# Side-chain swaps in a minibinder against an LIC12192 family protein

The site posed a problem of mixed chemistry: a binder had to cover aromatic and aliphatic side chains while accommodating the charged groups lying among them. The target was a sporadic carbohydrate cluster protein of the LIC12192 family, from Alphaproteobacteria.

Target sequence: MLSNKKGYRGYIVSRPVDDHRVPQHIQNVVIREYAEKREMQYLLSVTEYSMSGSYLILEQALDELSGIEGIILYSMFALPALPAQRLSIYRRVLDAGCSLHAAVERFALRGEEDIERWENVLITAALCGDVNYKQIEEWLT

Starting binder, 80 residues: MSEEEKEKILRILRAGIKLIEEFNLKQKDANEEDIERFYELLDKILKFFRSDENDEDDEEKLEDNVEELKEILKKWMPLR

Predicted complex (target, then binder):
Amino acid sequence: MLSNKKGYRGYIVSRPVDDHRVPQHIQNVVIREYAEKREMQYLLSVTEYSMSGSYLILEQALDELSGIEGIILYSMFALPALPAQRLSIYRRVLDAGCSLHAAVERFALRGEEDIERWENVLITAALCGDVNYKQIEEWLT
Amino acid sequence: MSEEEKEKILRILRAGIKLIEEFNLKQKDANEEDIERFYELLDKILKFFRSDENDEDDEEKLEDNVEELKEILKKWMPLR
Repeated sequence: MLSNKKGYRGYIVSRPVDDHRVPQHIQNVVIREYAEKREMQYLLSVTEYSMSGSYLILEQALDELSGIEGIILYSMFALPALPAQRLSIYRRVLDAGCSLHAAVERFALRGEEDIERWENVLITAALCGDVNYKQIEEWLT
Repeated sequence: MSEEEKEKILRILRAGIKLIEEFNLKQKDANEEDIERFYELLDKILKFFRSDENDEDDEEKLEDNVEELKEILKKWMPLR
């Protein structure tokens, strides 16, 4: 087989992401637009179970990595909360020669050097709570 | 640098992440170079906050990075 890998699997969730719920069809629109702008072949999405803490469907997508080019998450906040679980996912993606993408954040993990930035974004969100745009406007001047 | 000032900078970074998300959800186009630069600034600022060995040159670079961060956010806030 000349190419062993075709396209990108979308991954969406049926539970809140970054403190708000996004309809599944909107998640798929965002993923499709991400892929189209980058000329990536979109393979359609799989949907994670709504049960808190379940990543069974993400595991199935990770099991696909030998046959695909990567995974497009709707958001990096759909990943597990525990850093060790996230690092394991990054390793599996990179070891498979694949890439991991966050469509909403417009960010890709293609190599070891991208892990730090990916985690920096997640850590920033965890350190700070809700955004107060009026307060931000005051601070910008 | 005071802890109060560090907190403000971190909240500005958090707002930038949220704005990027909102732009994509509302199908608004933000400048792609500004988005990449925002993430570069986020990396540099967090690296500064984690370091135990910042000198006066590092402090000056932080001030420059924070000013550039504020300029990006000033472009984005009206787009909300």

Binder helix 1 ran from target W139 past D18 to V104 and Y74. Helix 2 faced target R106, R117 and N120, and helix 3 lay against target Y133, E137 and L140. All structures and binding effects described here were computed rather than measured. Each trial was made on the running best, initially the starting binder, and swaps always name binder residues.

Trial 1. The predicted outcome for R14->I + I20->R + K74->L, relative to the running best, was a large loss. On helix 1, isoleucine 14 gave up the salt bridge to target D18, while arginine 20 brought positive charge near target R106. On helix 3, leucine 74 could not hydrogen-bond to the backbone of target L140. Binder N24 also lost its hydrogen bonds. Poorer electrostatics seemed a likely cause, though no swap was isolated.

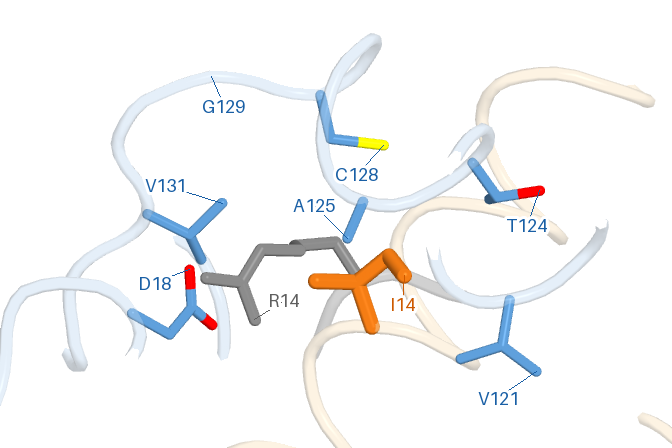
R14->I is shown with the old side chain gray, the new one orange and target residues, including D18, T124 and C128, blue. Dashes in these pictures mark polar contacts in a single prediction; the text follows the consensus of the predictions, so the two can differ.

Trial 2. Introduced into this binder, L13->F had no appreciable effect on predicted binding. Leucine and phenylalanine alike only grazed target T124, suggesting that this helix 1 position was too peripheral for a ring to bury useful surface. Leucine stayed.

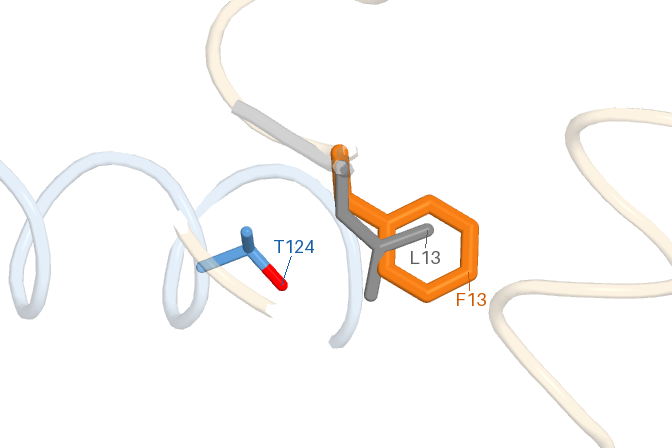
L13->F is shown beside target T124.

Trial 3. Engineered into the running best, K8->G loosened modelled binding. The lysine on helix 1 had rested against target W139, which glycine scarcely reached. A lysine's methylenes can cover an indole ring, so the loss probably reflected uncovering the tryptophan, perhaps compounded by glycine's low helix propensity.

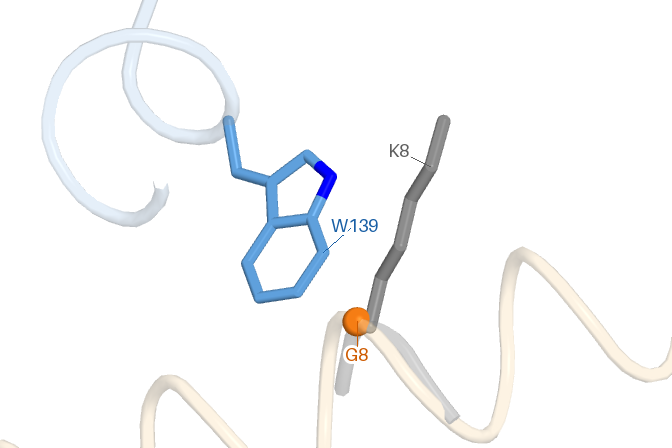
K8->G is shown beside target W139.

Trial 4. The computed effect of K8->R + L42->I + K74->R was neutral. Arginine 8 still lay on target W139, isoleucine 42 on helix 2 still met target N120, and arginine 74 retained both the packing and the backbone hydrogen bond at target L140. These conservative swaps reproduced the old contacts and were not kept.

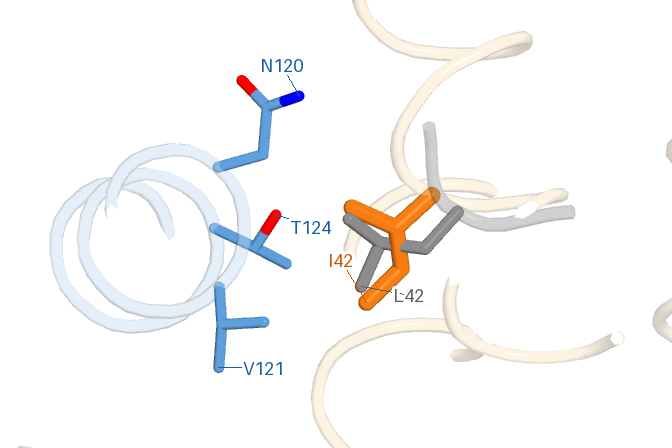
L42->I is shown with target N120, V121 and T124.

Trial 5. With I17->W + D43->E + M77->L, the complex was predicted to be far less stable. Tryptophan 17 on helix 1 left target V121 and T124 for F77, E105 and A125, and binder R14 lost its salt bridge to target D18. Glutamate 43 on helix 2 surrendered the polar links to target R117 and N120 and approached the like-charged E116. Leucine 77 kept the methionine's partners. An oversized ring and charge repulsion were both plausible, but could not be separated.

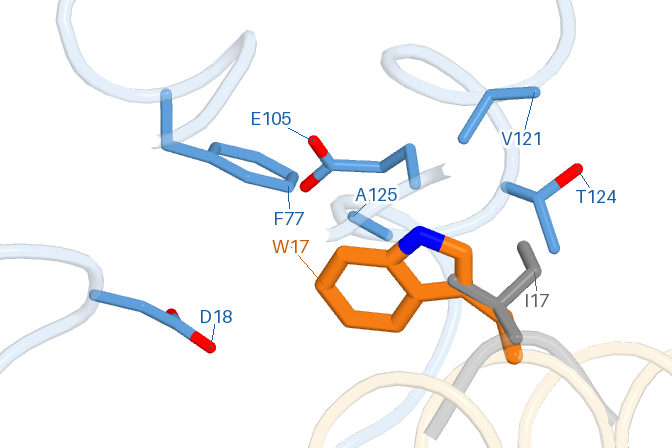
I17->W is shown among target D18, F77, E105, V121, T124 and A125.

Trial 6. Against the running best, I35->V was a wash for predicted binding. Removing a carbon from this helix 2 residue largely withdrew it from target R106, so that contact apparently contributed little. Isoleucine stayed.

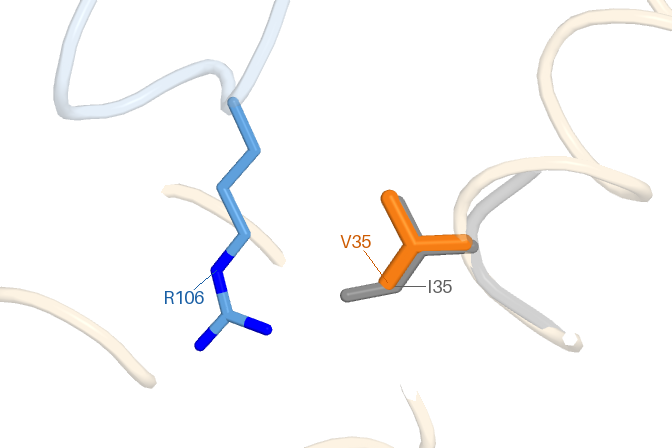
I35->V is shown beside target R106.

Trial 7. Placed in this binder, E36->K left computed binding about the same. The charge reversal on helix 2 removed a salt bridge to target R117, and the lysine found no lasting partner. Exposed ion pairs often barely repay the cost of shedding water, which may explain the indifference. Glutamate stayed.

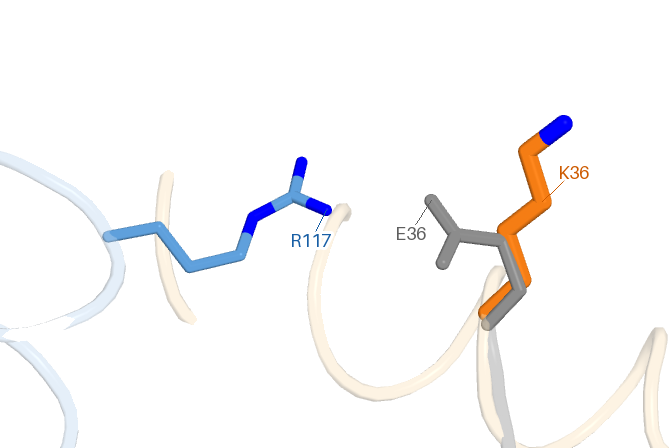
E36->K is shown beside target R117.

Trial 8. Built into the running best, L25->M tightened predicted binding and was carried forward. Near the end of helix 1, leucine had touched target Y74, whereas methionine settled against V22. Further along the helix, binder I17 gained target F77, and binder K18 hydrogen-bonded to the backbone of target D18. The flexible, unbranched side chain may have let the helix seat more closely.

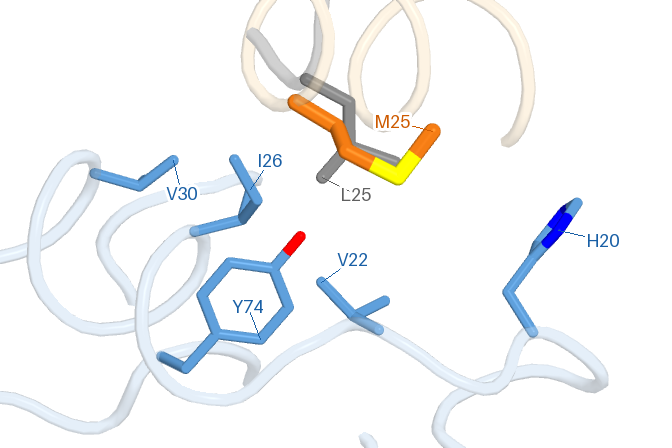
L25->M is shown among target H20, V22, I26, V30 and Y74.

Trial 9. The modelled effect of K74->Y was neutral. The new tyrosine on helix 3 lost the hydrogen bond to the backbone of target L140 and only brushed L140 and T141. That bond therefore looked dispensable, although the lysine stayed.

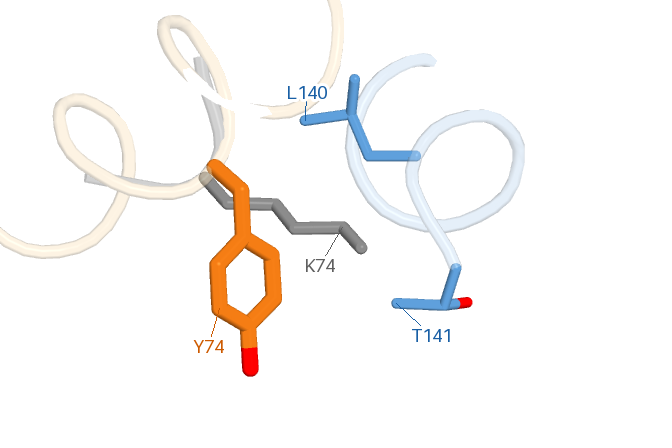
K74->Y is shown with target L140 and T141.

Trial 10. With I12->M, the complex was expected to be about as stable as before. Isoleucine on helix 1 had sat against target W139, while methionine made only glancing contact with I136, W139 and L140. Binder E22 regained packing on target Y133, but the contacts did not clearly explain why the looser fit cost nothing. The swap was set aside.

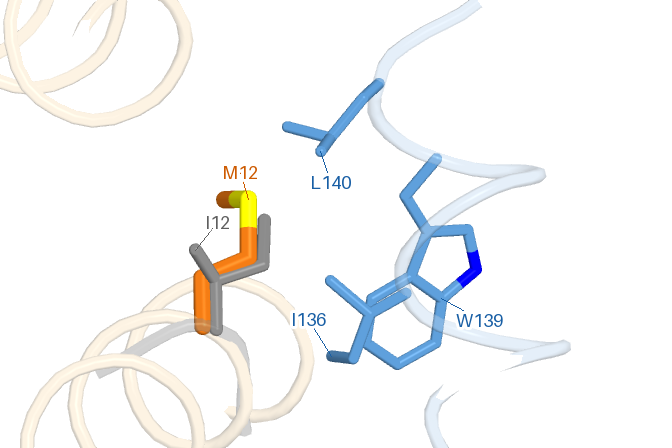
I12->M is shown with target I136, W139 and L140.

Trial 11. The predicted outcome for K74->M was a draw with the running best. Methionine preserved the nonpolar contact with target L140 without the hydrogen bond, again suggesting that the lysine's amino group added little. The running best was unchanged.

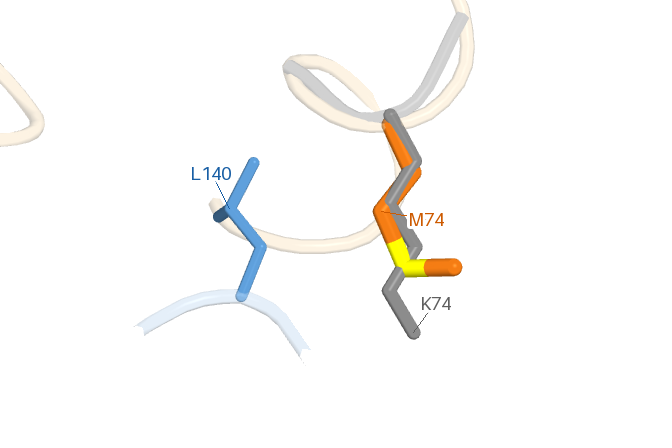
K74->M is shown beside target L140.

Trial 12. Introduced into this binder, E22->D made no real difference to modelled binding. The shorter acid on helix 1 no longer hydrogen-bonded to target Y133, and binder K18 lost its salt bridge and backbone hydrogen bond to target D18. These polar links too seemed expendable. Glutamate stayed.

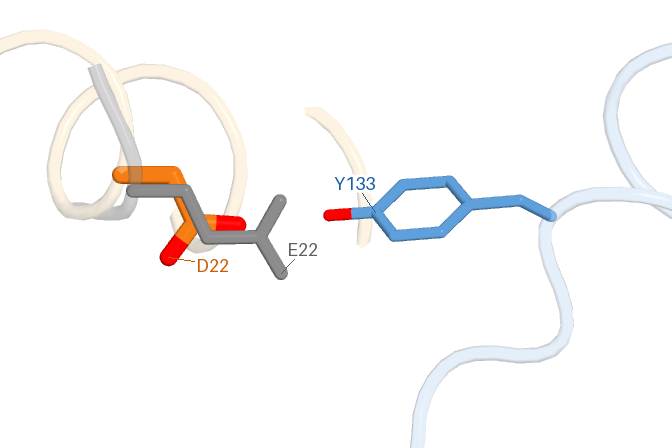
E22->D is shown beside target Y133.

Trial 13. Engineered into the running best, I17->L weakened predicted binding. In the middle of helix 1, isoleucine had fitted against target F77, V121 and T124. Leucine kept V121 and T124 but lost F77, and binder R14 came away from target T124. Since the two residues are isomers of similar hydrophobicity, shape was the likely issue, with branching at the beta carbon better suited to this patch.

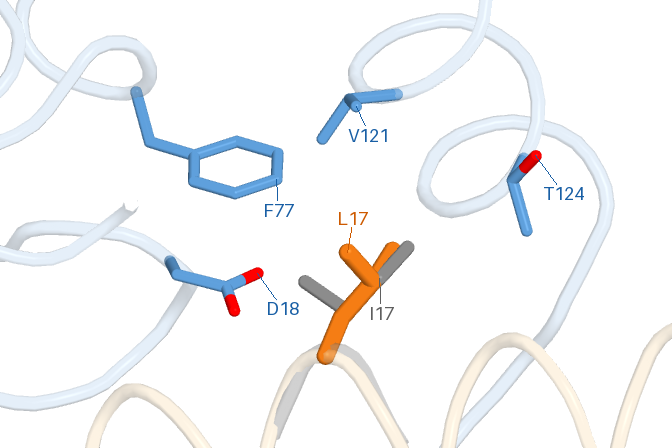
I17->L is shown among target D18, F77, V121 and T124.

Trial 14. The computed effect of N24->A was favorable, and the swap joined the running best. Asparagine, late in helix 1, had hydrogen-bonded to target R106 and the backbone of V104, while alanine simply rested on V104. Meanwhile binder R14 gained a hydrogen bond to the backbone of target C128, and binder L42 reached target V121. Perhaps the amide had cost more to bury than its bonds returned, and alanine also favors a helix.

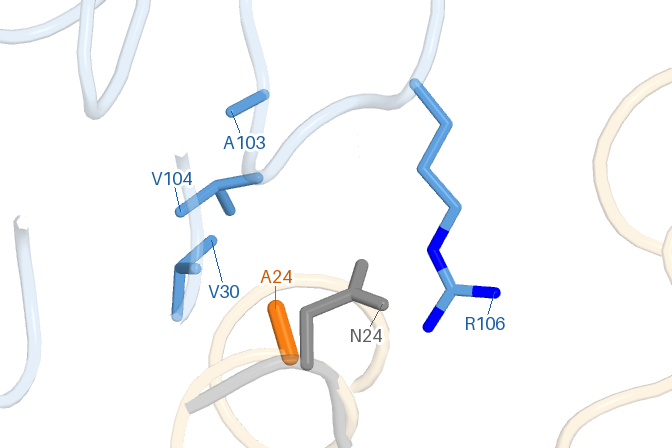
N24->A is shown among target V30, A103, V104 and R106.

Trial 15. Given E21->F + E22->Y + D43->E, the complex was predicted to remain about as stable. On helix 1, phenylalanine 21 removed a negative charge near target D18 and spread across target V17, H20, V22, Y74, S75 and V104. However, tyrosine 22 lost target Y133, and glutamate 43 lost the salt bridge to target R117 while keeping a hydrogen bond to N120. Gains and losses may have cancelled, and the set was not kept.

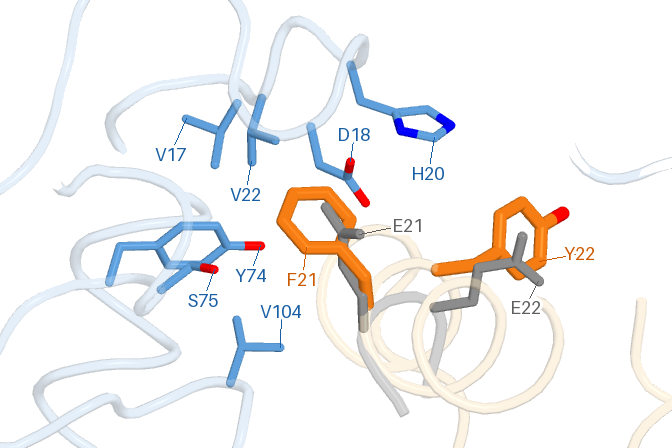
E21->F + E22->Y is shown with target residues including D18, H20, V22, Y74 and V104.

Trial 16. Compared with the running best, K8->V + I12->L + E21->F was a predicted gain, and all three helix 1 swaps were carried forward. Valine 8 maintained contact with target W139, and leucine 12 touched I136 as well as W139. Phenylalanine 21 again replaced the acid near target D18 and covered the surface around H20, V22 and Y74. This time binder E22 remained and hydrogen-bonded to target H20. The ring made the most conspicuous change, but the credit belonged to the combination.

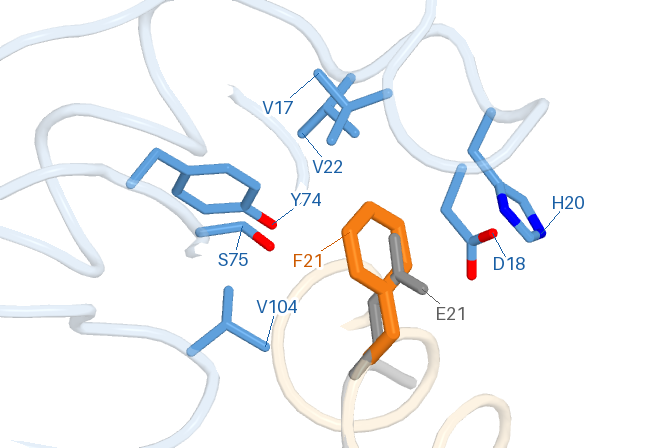
E21->F is shown among target V17, D18, H20, V22, Y74, S75 and V104.

Trial 17. Introduced together, M25->F + Y39->M + M77->K impaired modelled binding. Phenylalanine 25 kept target V22 but exchanged H20 for P23, and binder F21 and E22 also lost interactions with target H20. Methionine 39 on helix 2 fell short of target V121. Lysine 77 on helix 3 abandoned target Y133 and I136 and hardly met E137, despite its opposite charge. Lost packing on any of the three helices could have been responsible.

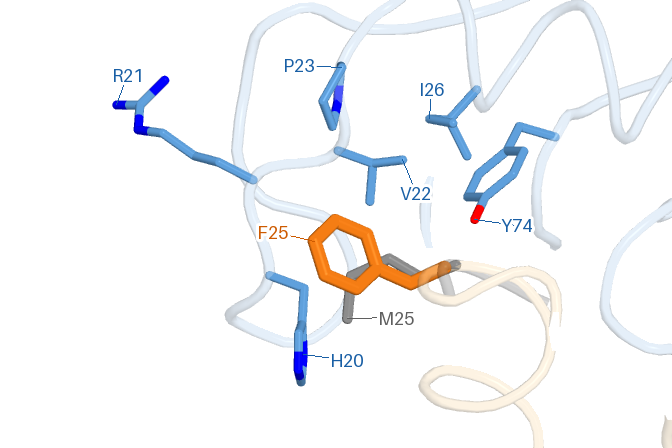
M25->F is shown with target residues including H20, V22, P23 and Y74.

The overall best was the design from trial 16, carrying K8->V + I12->L + E21->F + N24->A + L25->M. It was predicted to bind far better than the start, with a confidently modelled interface.

Final binder: MSEEEKEVILRLLRAGIKLIFEFAMKQKDANEEDIERFYELLDKILKFFRSDENDEDDEEKLEDNVEELKEILKKWMPLR

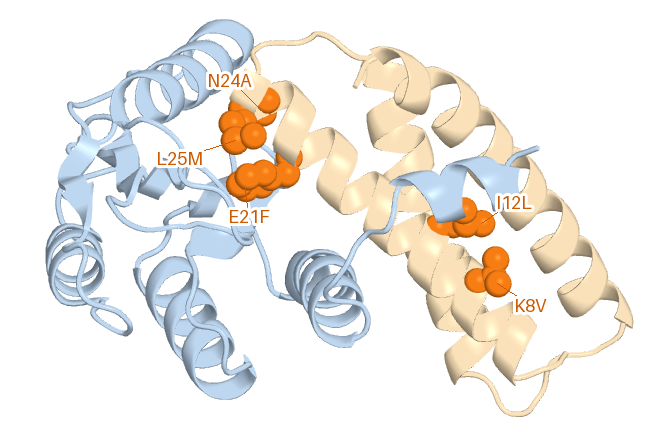
The whole final complex is shown with the target pale blue, the binder pale orange and the side chains that differ from the start as orange spheres.

The predictions favored a binder whose helix 1 carried the interface on a closely fitted, largely nonpolar face. The clearest preferences, each from a single swap, were isoleucine at 17 against target F77, V121 and T124, alanine at 24 against target V104, and methionine at 25 against target V22. Position 8 appeared to need a side chain able to cover target W139. Valine served there in the favored combination with leucine at 12 and phenylalanine at 21, the latter spanning the patch around target H20 and Y74.

The best design also retained binder R14 paired with target D18, binder Y39 against target F107 and V121, and binder M77 against target Y133 and I136, although none of these was varied alone. Binder positions 13, 22, 35, 36 and 74 tolerated the single swaps tried, even when a polar bond disappeared. The predictions argued against glycine at 8 and leucine at 17. Less directly, they discouraged a bulky ring at 17, removing the arginine at 14, placing positive charge beside target R106, and putting lysine at 77.